Interviewer: The target is small ribosomal subunit protein bS6 from the Microgenomates group: MRVCMYEMTVLFSPDLSSADLQLSQDAVEKVVTSNKGKIVEKQDWGRKLLSYKIKKRDEAVFQFYILELPCEVAQTVEHEVLLSNGVLRNLVVRKEDDNSKK

The starting design is a 91-residue minibinder: GKITKKEKRELRRLVRKAARLARKVYGDDEEPGDEDKLEKAIRELRKLFRKLKKKDPEEAKKEFLMHLVQFLPPRQSQVYESSEDYSFFLQ

How does it sit?

Designer: Its third helix lies across the target's sheet, with binder Met66 against target Trp45 and Phe62, and binder Val69 against target Leu11 and Leu91. In the following loop, Tyr80 pairs its backbone with target Val92 and Arg94. All structures and outcomes here are computed predictions, untested by experiment.

Interviewer: The first candidate changes the binder by R12Y, K61P, L72I and E81D. The original residues contact target Ser51, Glu7, Arg89 and, faintly, Arg94, respectively. Is it predicted to bind more strongly?

Designer: No, it is predicted to bind more weakly, so the start remains our reference, the best design so far. Ile72 meets target Leu91 and Asp81 forms a salt bridge with target Arg94, but positions 12 and 61 lose their partners. Proline may also disturb the helix.

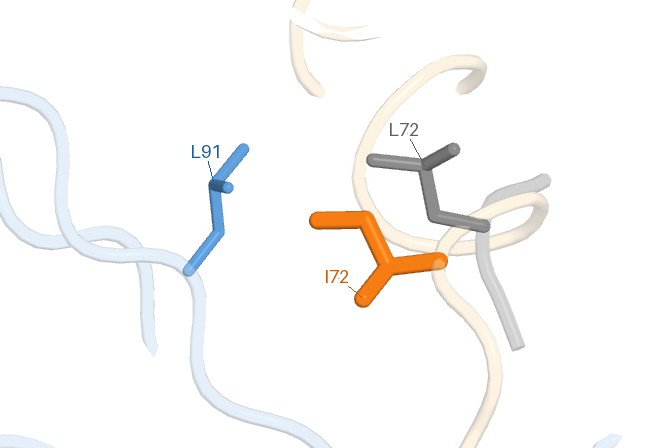
L72I beside target Leu91, with the old side chain gray, the new one orange and target residues blue. Here and below, any dashes link polar atoms that lie close in one sampled model; the discussion ignores those that don't recur across predictions.

Interviewer: Binder Leu65 rests on target Glu7, and binder Phe71 on target Ser51 and Tyr52. Are L65F and F71H bad news for binding?

Designer: No, predicted binding rises, and this becomes the reference. Phe65 additionally reaches target Phe64, Leu91 and Val93, while His71 keeps target Tyr52. The larger side chain at 65 probably fills a hydrophobic patch, though neither substitution is tested alone.

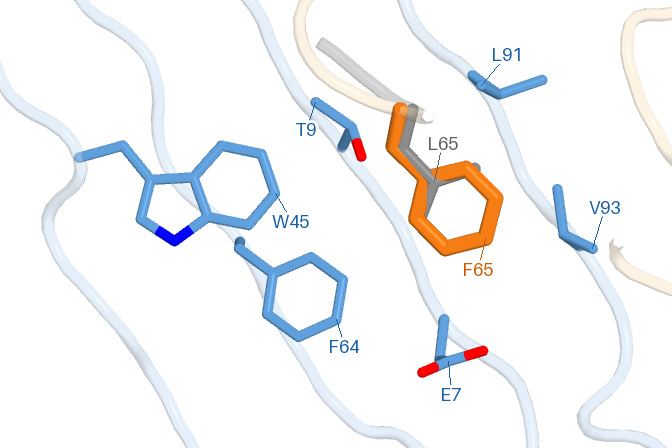
L65F among target Glu7, Phe64, Leu91 and Val93.

Interviewer: Binder Gln78 grazes target Glu78 and Val92, and binder Glu81 now pairs with target Arg94. With Q78E and E81A, does it hold on more tightly?

Designer: Seemingly not; its modelled grip loosens greatly. The salt bridge goes, the binder shifts, and its Val79 leaves the target's helix. Repulsion between the new glutamate and target Glu78 may contribute.

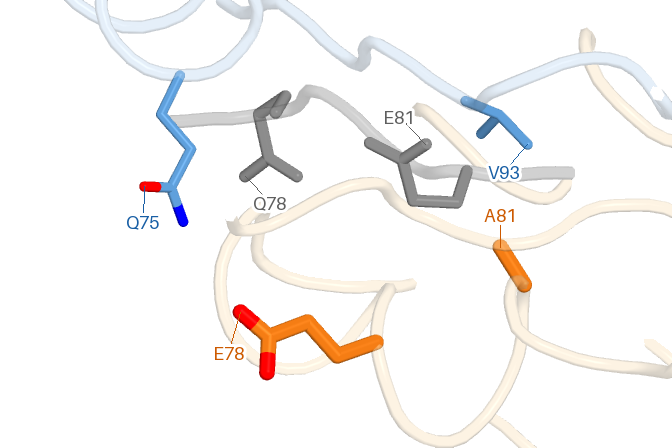
Q78E and E81A near target Gln75 and Val93, with the old binder laid onto the new pose.

Interviewer: Next are R23Y, V69I, Q70S and L72Q. Binder Arg23 contacts target Tyr52, Val69 and Leu72 lie on the sheet, and Gln70 holds target Leu50, Ser51, Phe62 and Arg89. Would ordering this give me a better binder?

Designer: No, a far worse one is predicted. Ile69 keeps its packing and the Gln72 backbone bonds to target Arg89, but Tyr23 and Ser70 hardly reach the target. Serine may be too short to replace glutamine.

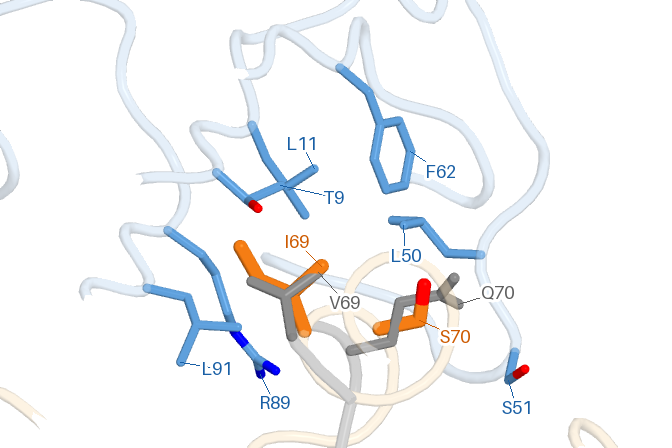
V69I and Q70S near target Leu11, Leu50, Ser51 and Phe62.

Interviewer: Rate R23V, K62F, M66I and Y80I: helps, hurts or neutral? Binder Arg23 touches target Tyr52, Lys62 and Met66 share target Trp45, and Tyr80 covers target Leu91 and Val93.

Designer: Hurts badly, by prediction. The binder has no reliable placement, so there are no new contacts to interpret. Changing several packing residues together may be too disruptive.

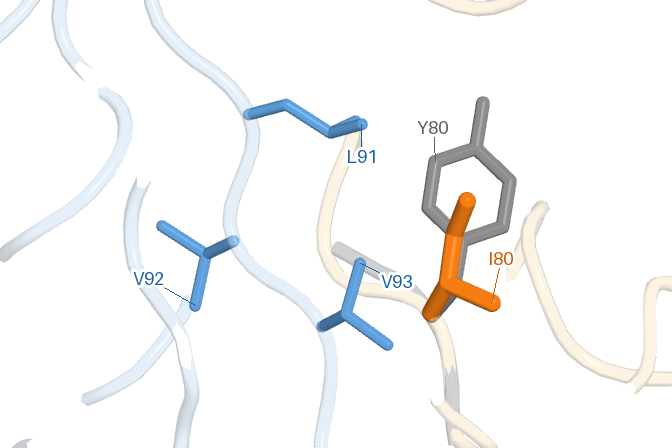
Y80I beside target Leu91, Val92 and Val93.

Interviewer: Take F65D, S77A, Y80T and E81A. Binder Phe65 and Tyr80 cover target Leu91 and Val93, Ser77 skims the target's helix, and Glu81 pairs with target Arg94. Is this better than the reference?

Designer: No, it is predicted to be much poorer, again without a trustworthy placement. Removing both rings and putting aspartate near target Glu7 plausibly trades packing for repulsion.

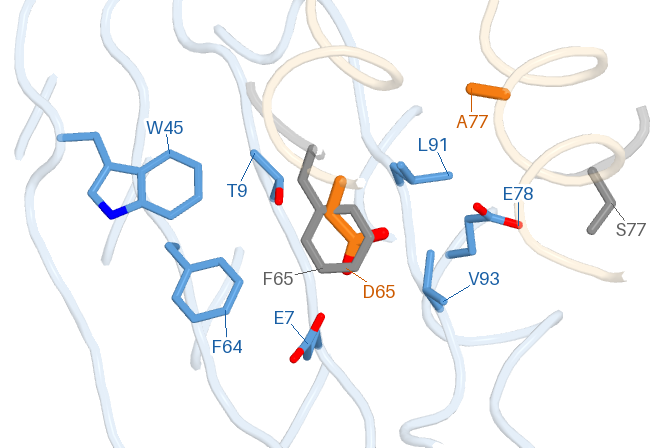
F65D and S77A with target Glu7, Phe64, Glu78 and Leu91.

Interviewer: Binder Arg23, Leu72 and Phe88 touch target Tyr52, Leu91 and Val93, respectively, and Ser77 brushes target Gln75. Are R23S, L72I, S77I and F88I predicted to strengthen binding?

Designer: No, computed binding is far weaker. Ile77 settles against target Gln75 and the Ile72 backbone bonds to target Arg89, but Ser23 and Ile88 lose contact. The lost packing may outweigh those gains.

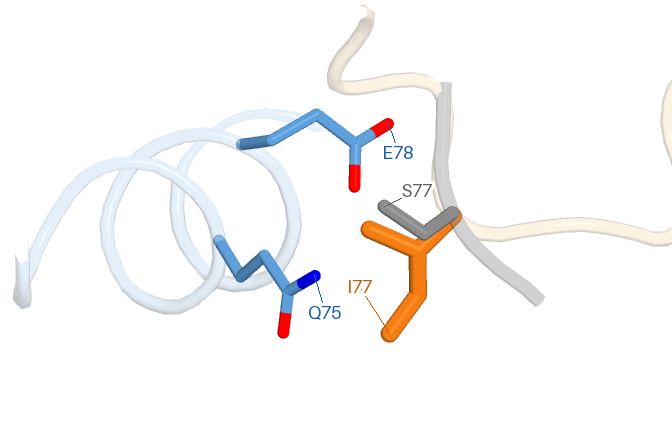
S77I beside target Gln75 and Glu78.

Interviewer: Are Q78W, Y80I, S82R and S83W bad news? Binder Tyr80 pairs with a target strand, while the other three touch only lightly.

Designer: Yes, predicted binding suffers severely. Trp78 makes a backbone hydrogen bond to target Glu78, and Ile80 still touches target Val93, but the strand pairing disappears. That pairing probably anchors the loop.

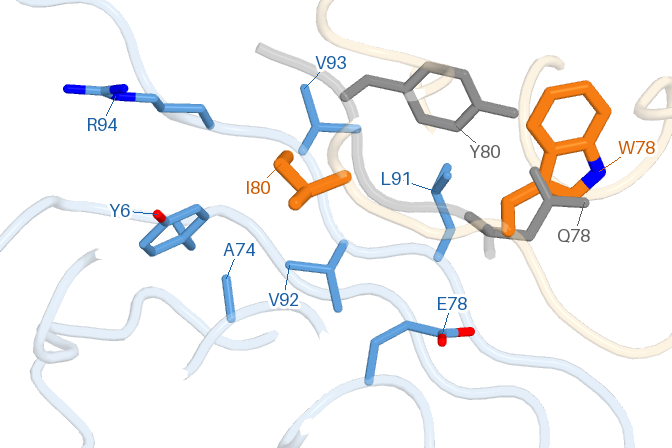
Y80I and Q78W near target Glu78, Val92, Val93 and Arg94.

Interviewer: Now F65Y, R75G, Q76R and S83E. Binder Phe65 sits by target Glu7, while binder Arg75 and Gln76 lack steady partners and Ser83 has only glancing ones. Does this hold more tightly?

Designer: Seemingly yes, in the prediction, and it becomes the reference. Tyr65 keeps the ring's packing and adds a hydrogen bond to target Glu7. That is a plausible cause, but the loop substitutions come with it, and binder Glu58 gains a salt bridge to target Lys95.

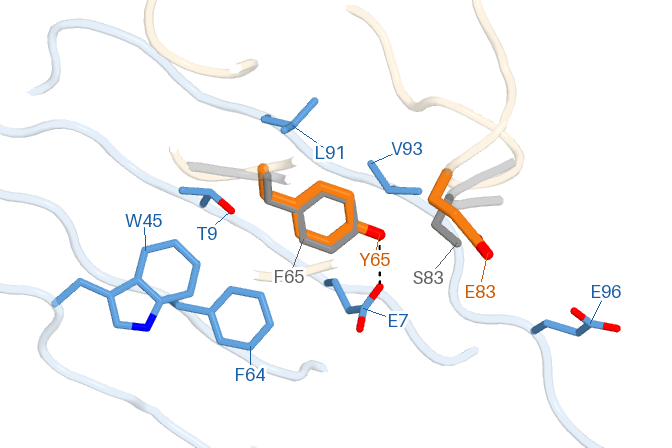
F65Y and S83E with target Glu7, Phe64, Val93 and Glu96.

Interviewer: Would Y65R, H71V, P73Q and S77M give me a better binder? Besides Tyr65's contacts, His71 touches target Tyr52, Pro73 grazes target Arg89, and Ser77 now hydrogen-bonds to target Gln75, Glu78 and His79.

Designer: No, expect a far worse one. Arg65 forms a salt bridge with target Glu7 but abandons target Leu91 and Val93, and Met77 loses serine's bonds. The charge pair seemingly cannot compensate.

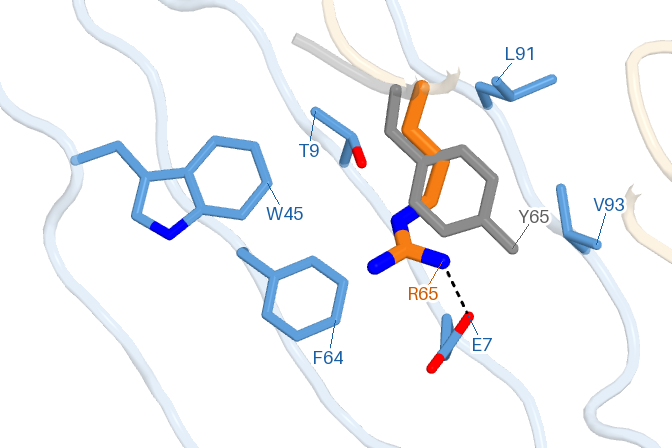
Y65R among target Glu7, Phe64, Leu91 and Val93.

Interviewer: How do you rate R16G, R23Y, Y65F and Q78E? The binder's arginines brush target Ser51 and Tyr52, Tyr65 bonds to target Glu7, and Gln78 has a backbone bond to target Glu78.

Designer: They hurt predicted binding greatly, leaving no dependable placement. Phenylalanine at 65 served in an earlier reference, so a helix loosened by glycine or repulsion at 78 seems more suspect.

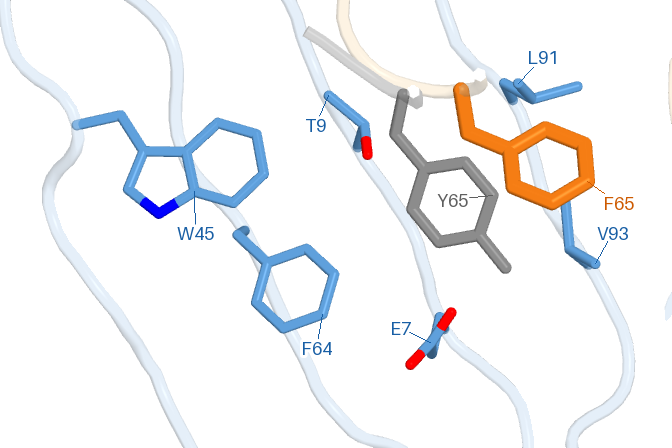
Y65F near target Glu7, Trp45 and Phe64.

Interviewer: Binder Gln70 hydrogen-bonds to target Ser51, Gln78 and Glu81 engage target Glu78 and Arg94, and Ser82 skims target Val93. Does a candidate with Q70M, Q78R, E81D and S82P beat the reference?

Designer: No, it is computed to be much poorer. Met70 lies against target Leu50 and Phe62, and Asp81 keeps the salt bridge, but the bonds to target Ser51 vanish. Position 70 may need glutamine's amide as well as its length.

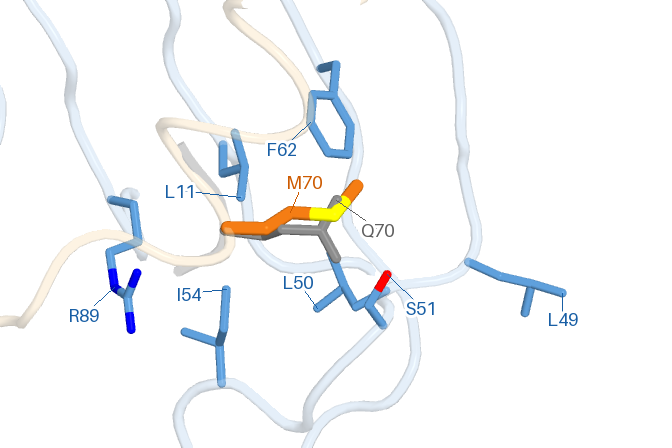
Q70M among target Leu50, Ser51, Phe62 and Arg89.

Interviewer: Consider Y65H, S77R, E81K and F88M. Binder Tyr65 and Phe88 share target Leu91 and Val93, Ser77 bonds to the target's helix, and Glu81 to target Arg94. Is stronger binding predicted?

Designer: No, the prediction is far weaker. His65 misses target Phe64 and Leu91, Arg77 and Met88 lose contact, and Lys81 cannot keep the salt bridge. These losses probably accumulate.

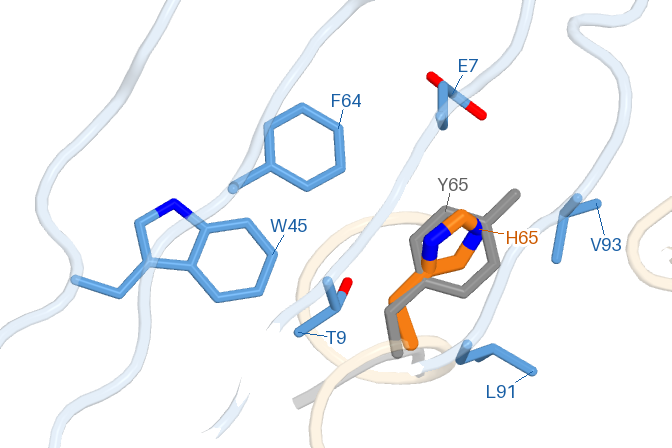
Y65H with target Glu7, Phe64, Leu91 and Val93.

Interviewer: Are R12K, D36K, L48F and E81Q bad news? Of those binder residues, only Glu81 has a steady partner, target Arg94.

Designer: No, predicted binding rises, making this the reference. Gln81 gives up the salt bridge, Lys12 just grazes target Ser51, and Lys36 and Phe48 stay off the interface. Binder Lys62 trades target Gln43 for Phe64, but the contacts don't clearly explain the gain.

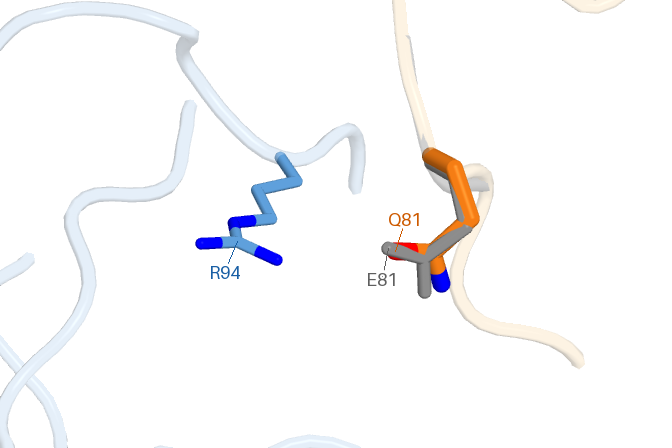
E81Q beside target Arg94.

Interviewer: With R16N, V69A, P73V and E83D, is the hold tighter? Binder Val69 nestles among target Thr9, Leu11, Phe62, Arg89 and Leu91; the others scarcely touch.

Designer: Seemingly not; the predicted grip loosens sharply. Asn16 bonds to target Ser51, but Ala69 retains only target Leu91, and Asp83 approaches the like-charged target Glu96. Alanine probably leaves the site underfilled.

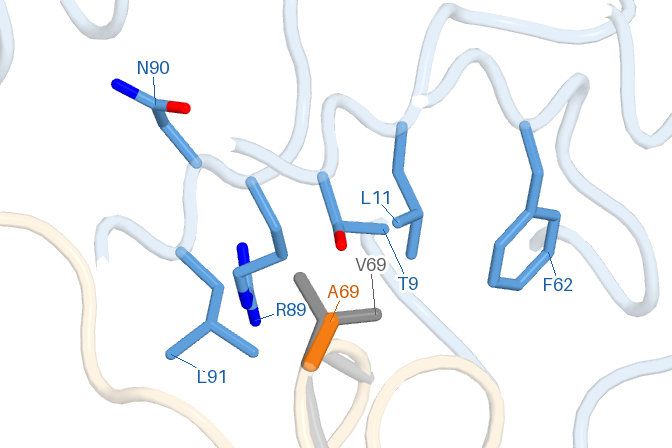
V69A among target Thr9, Leu11, Phe62 and Leu91.

Interviewer: Would ordering L72I, S77E, V79M and E83G improve my binder? Its Leu72 contacts target Arg89 and Leu91, Ser77 bonds to the target's helix, Val79 tucks between that helix and the sheet, and Glu83 brushes target Val93.

Designer: No, it is predicted to be far worse. Ile72 keeps its contacts, but the binder shifts, Met79 disengages and Glu77 holds only target His79. Methionine may be too long for valine's niche.

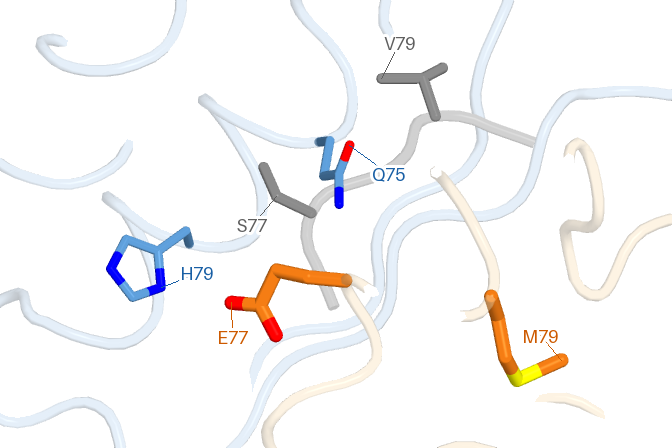
V79M and S77E near target Gln75 and His79, with the old binder laid onto the new pose.

Interviewer: Binder Lys61 forms a salt bridge with target Glu7, and Ser77 bonds to target Gln75, Glu78 and His79. Do K61L and S77L help, hurt or change nothing?

Designer: They hurt heavily in the prediction. The binder moves, with Leu61 against target Phe64 and Leu77 hardly touching anything. Neither leucine side chain can form those polar bonds, which likely matters.

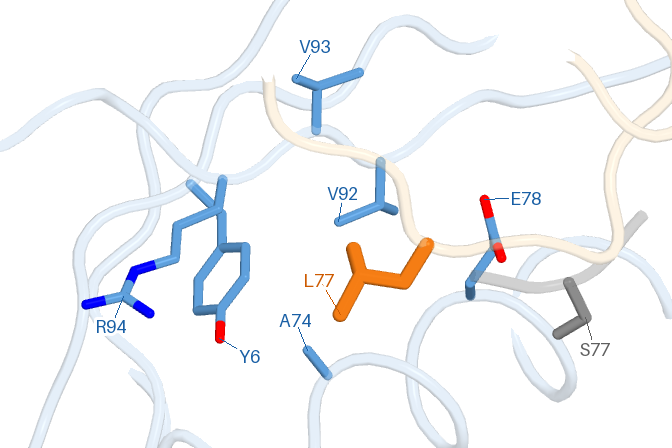
S77L near target Glu78, Val92 and Val93, with the old binder laid onto the new pose.

Interviewer: Which design is best overall?

Designer: The one carrying R12K, D36K, L48F, L65Y, F71H, R75G, Q76R, E81Q and S83E. It has a confidently modelled interface and is predicted to bind far better than the start: GKITKKEKRELKRLVRKAARLARKVYGDDEEPGDEKKLEKAIRELRKFFRKLKKKDPEEAKKEFYMHLVQHLPPGRSQVYQSEEDYSFFLQ

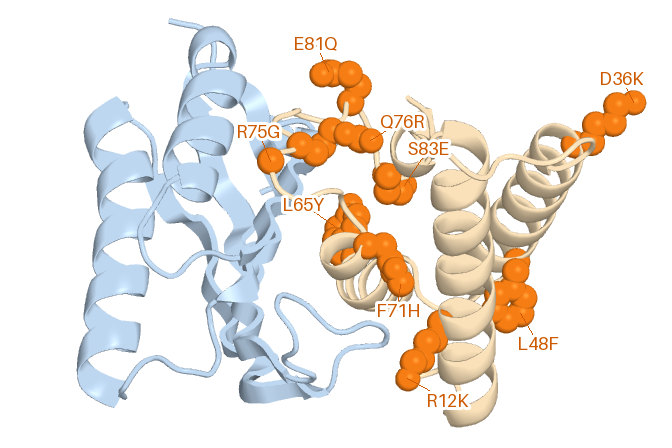
The final complex, with the target pale blue, the binder pale orange and side chains that differ from the start as orange spheres.

Interviewer: What does this target want from a binder?

Designer: Substitutions come in groups, so single-position lessons are inferences. On the binder's helix, the predictions favor a large aromatic at 65, especially tyrosine, which covers the hydrophobic sheet and bonds to target Glu7. Beside it, they favor hydrophobic packing from Met66 and Val69, and glutamine at 70 reaching target Ser51.

In the binder's loop, they favor small, polar Ser77, compact Val79, Tyr80 paired along the target's strand, and aromatic Phe88. A salt bridge from position 81 appears dispensable. They argue against charge at 65, shrinking 69 or 70, bulk at 77, an acid at 78, and removing the rings at 80 and 88.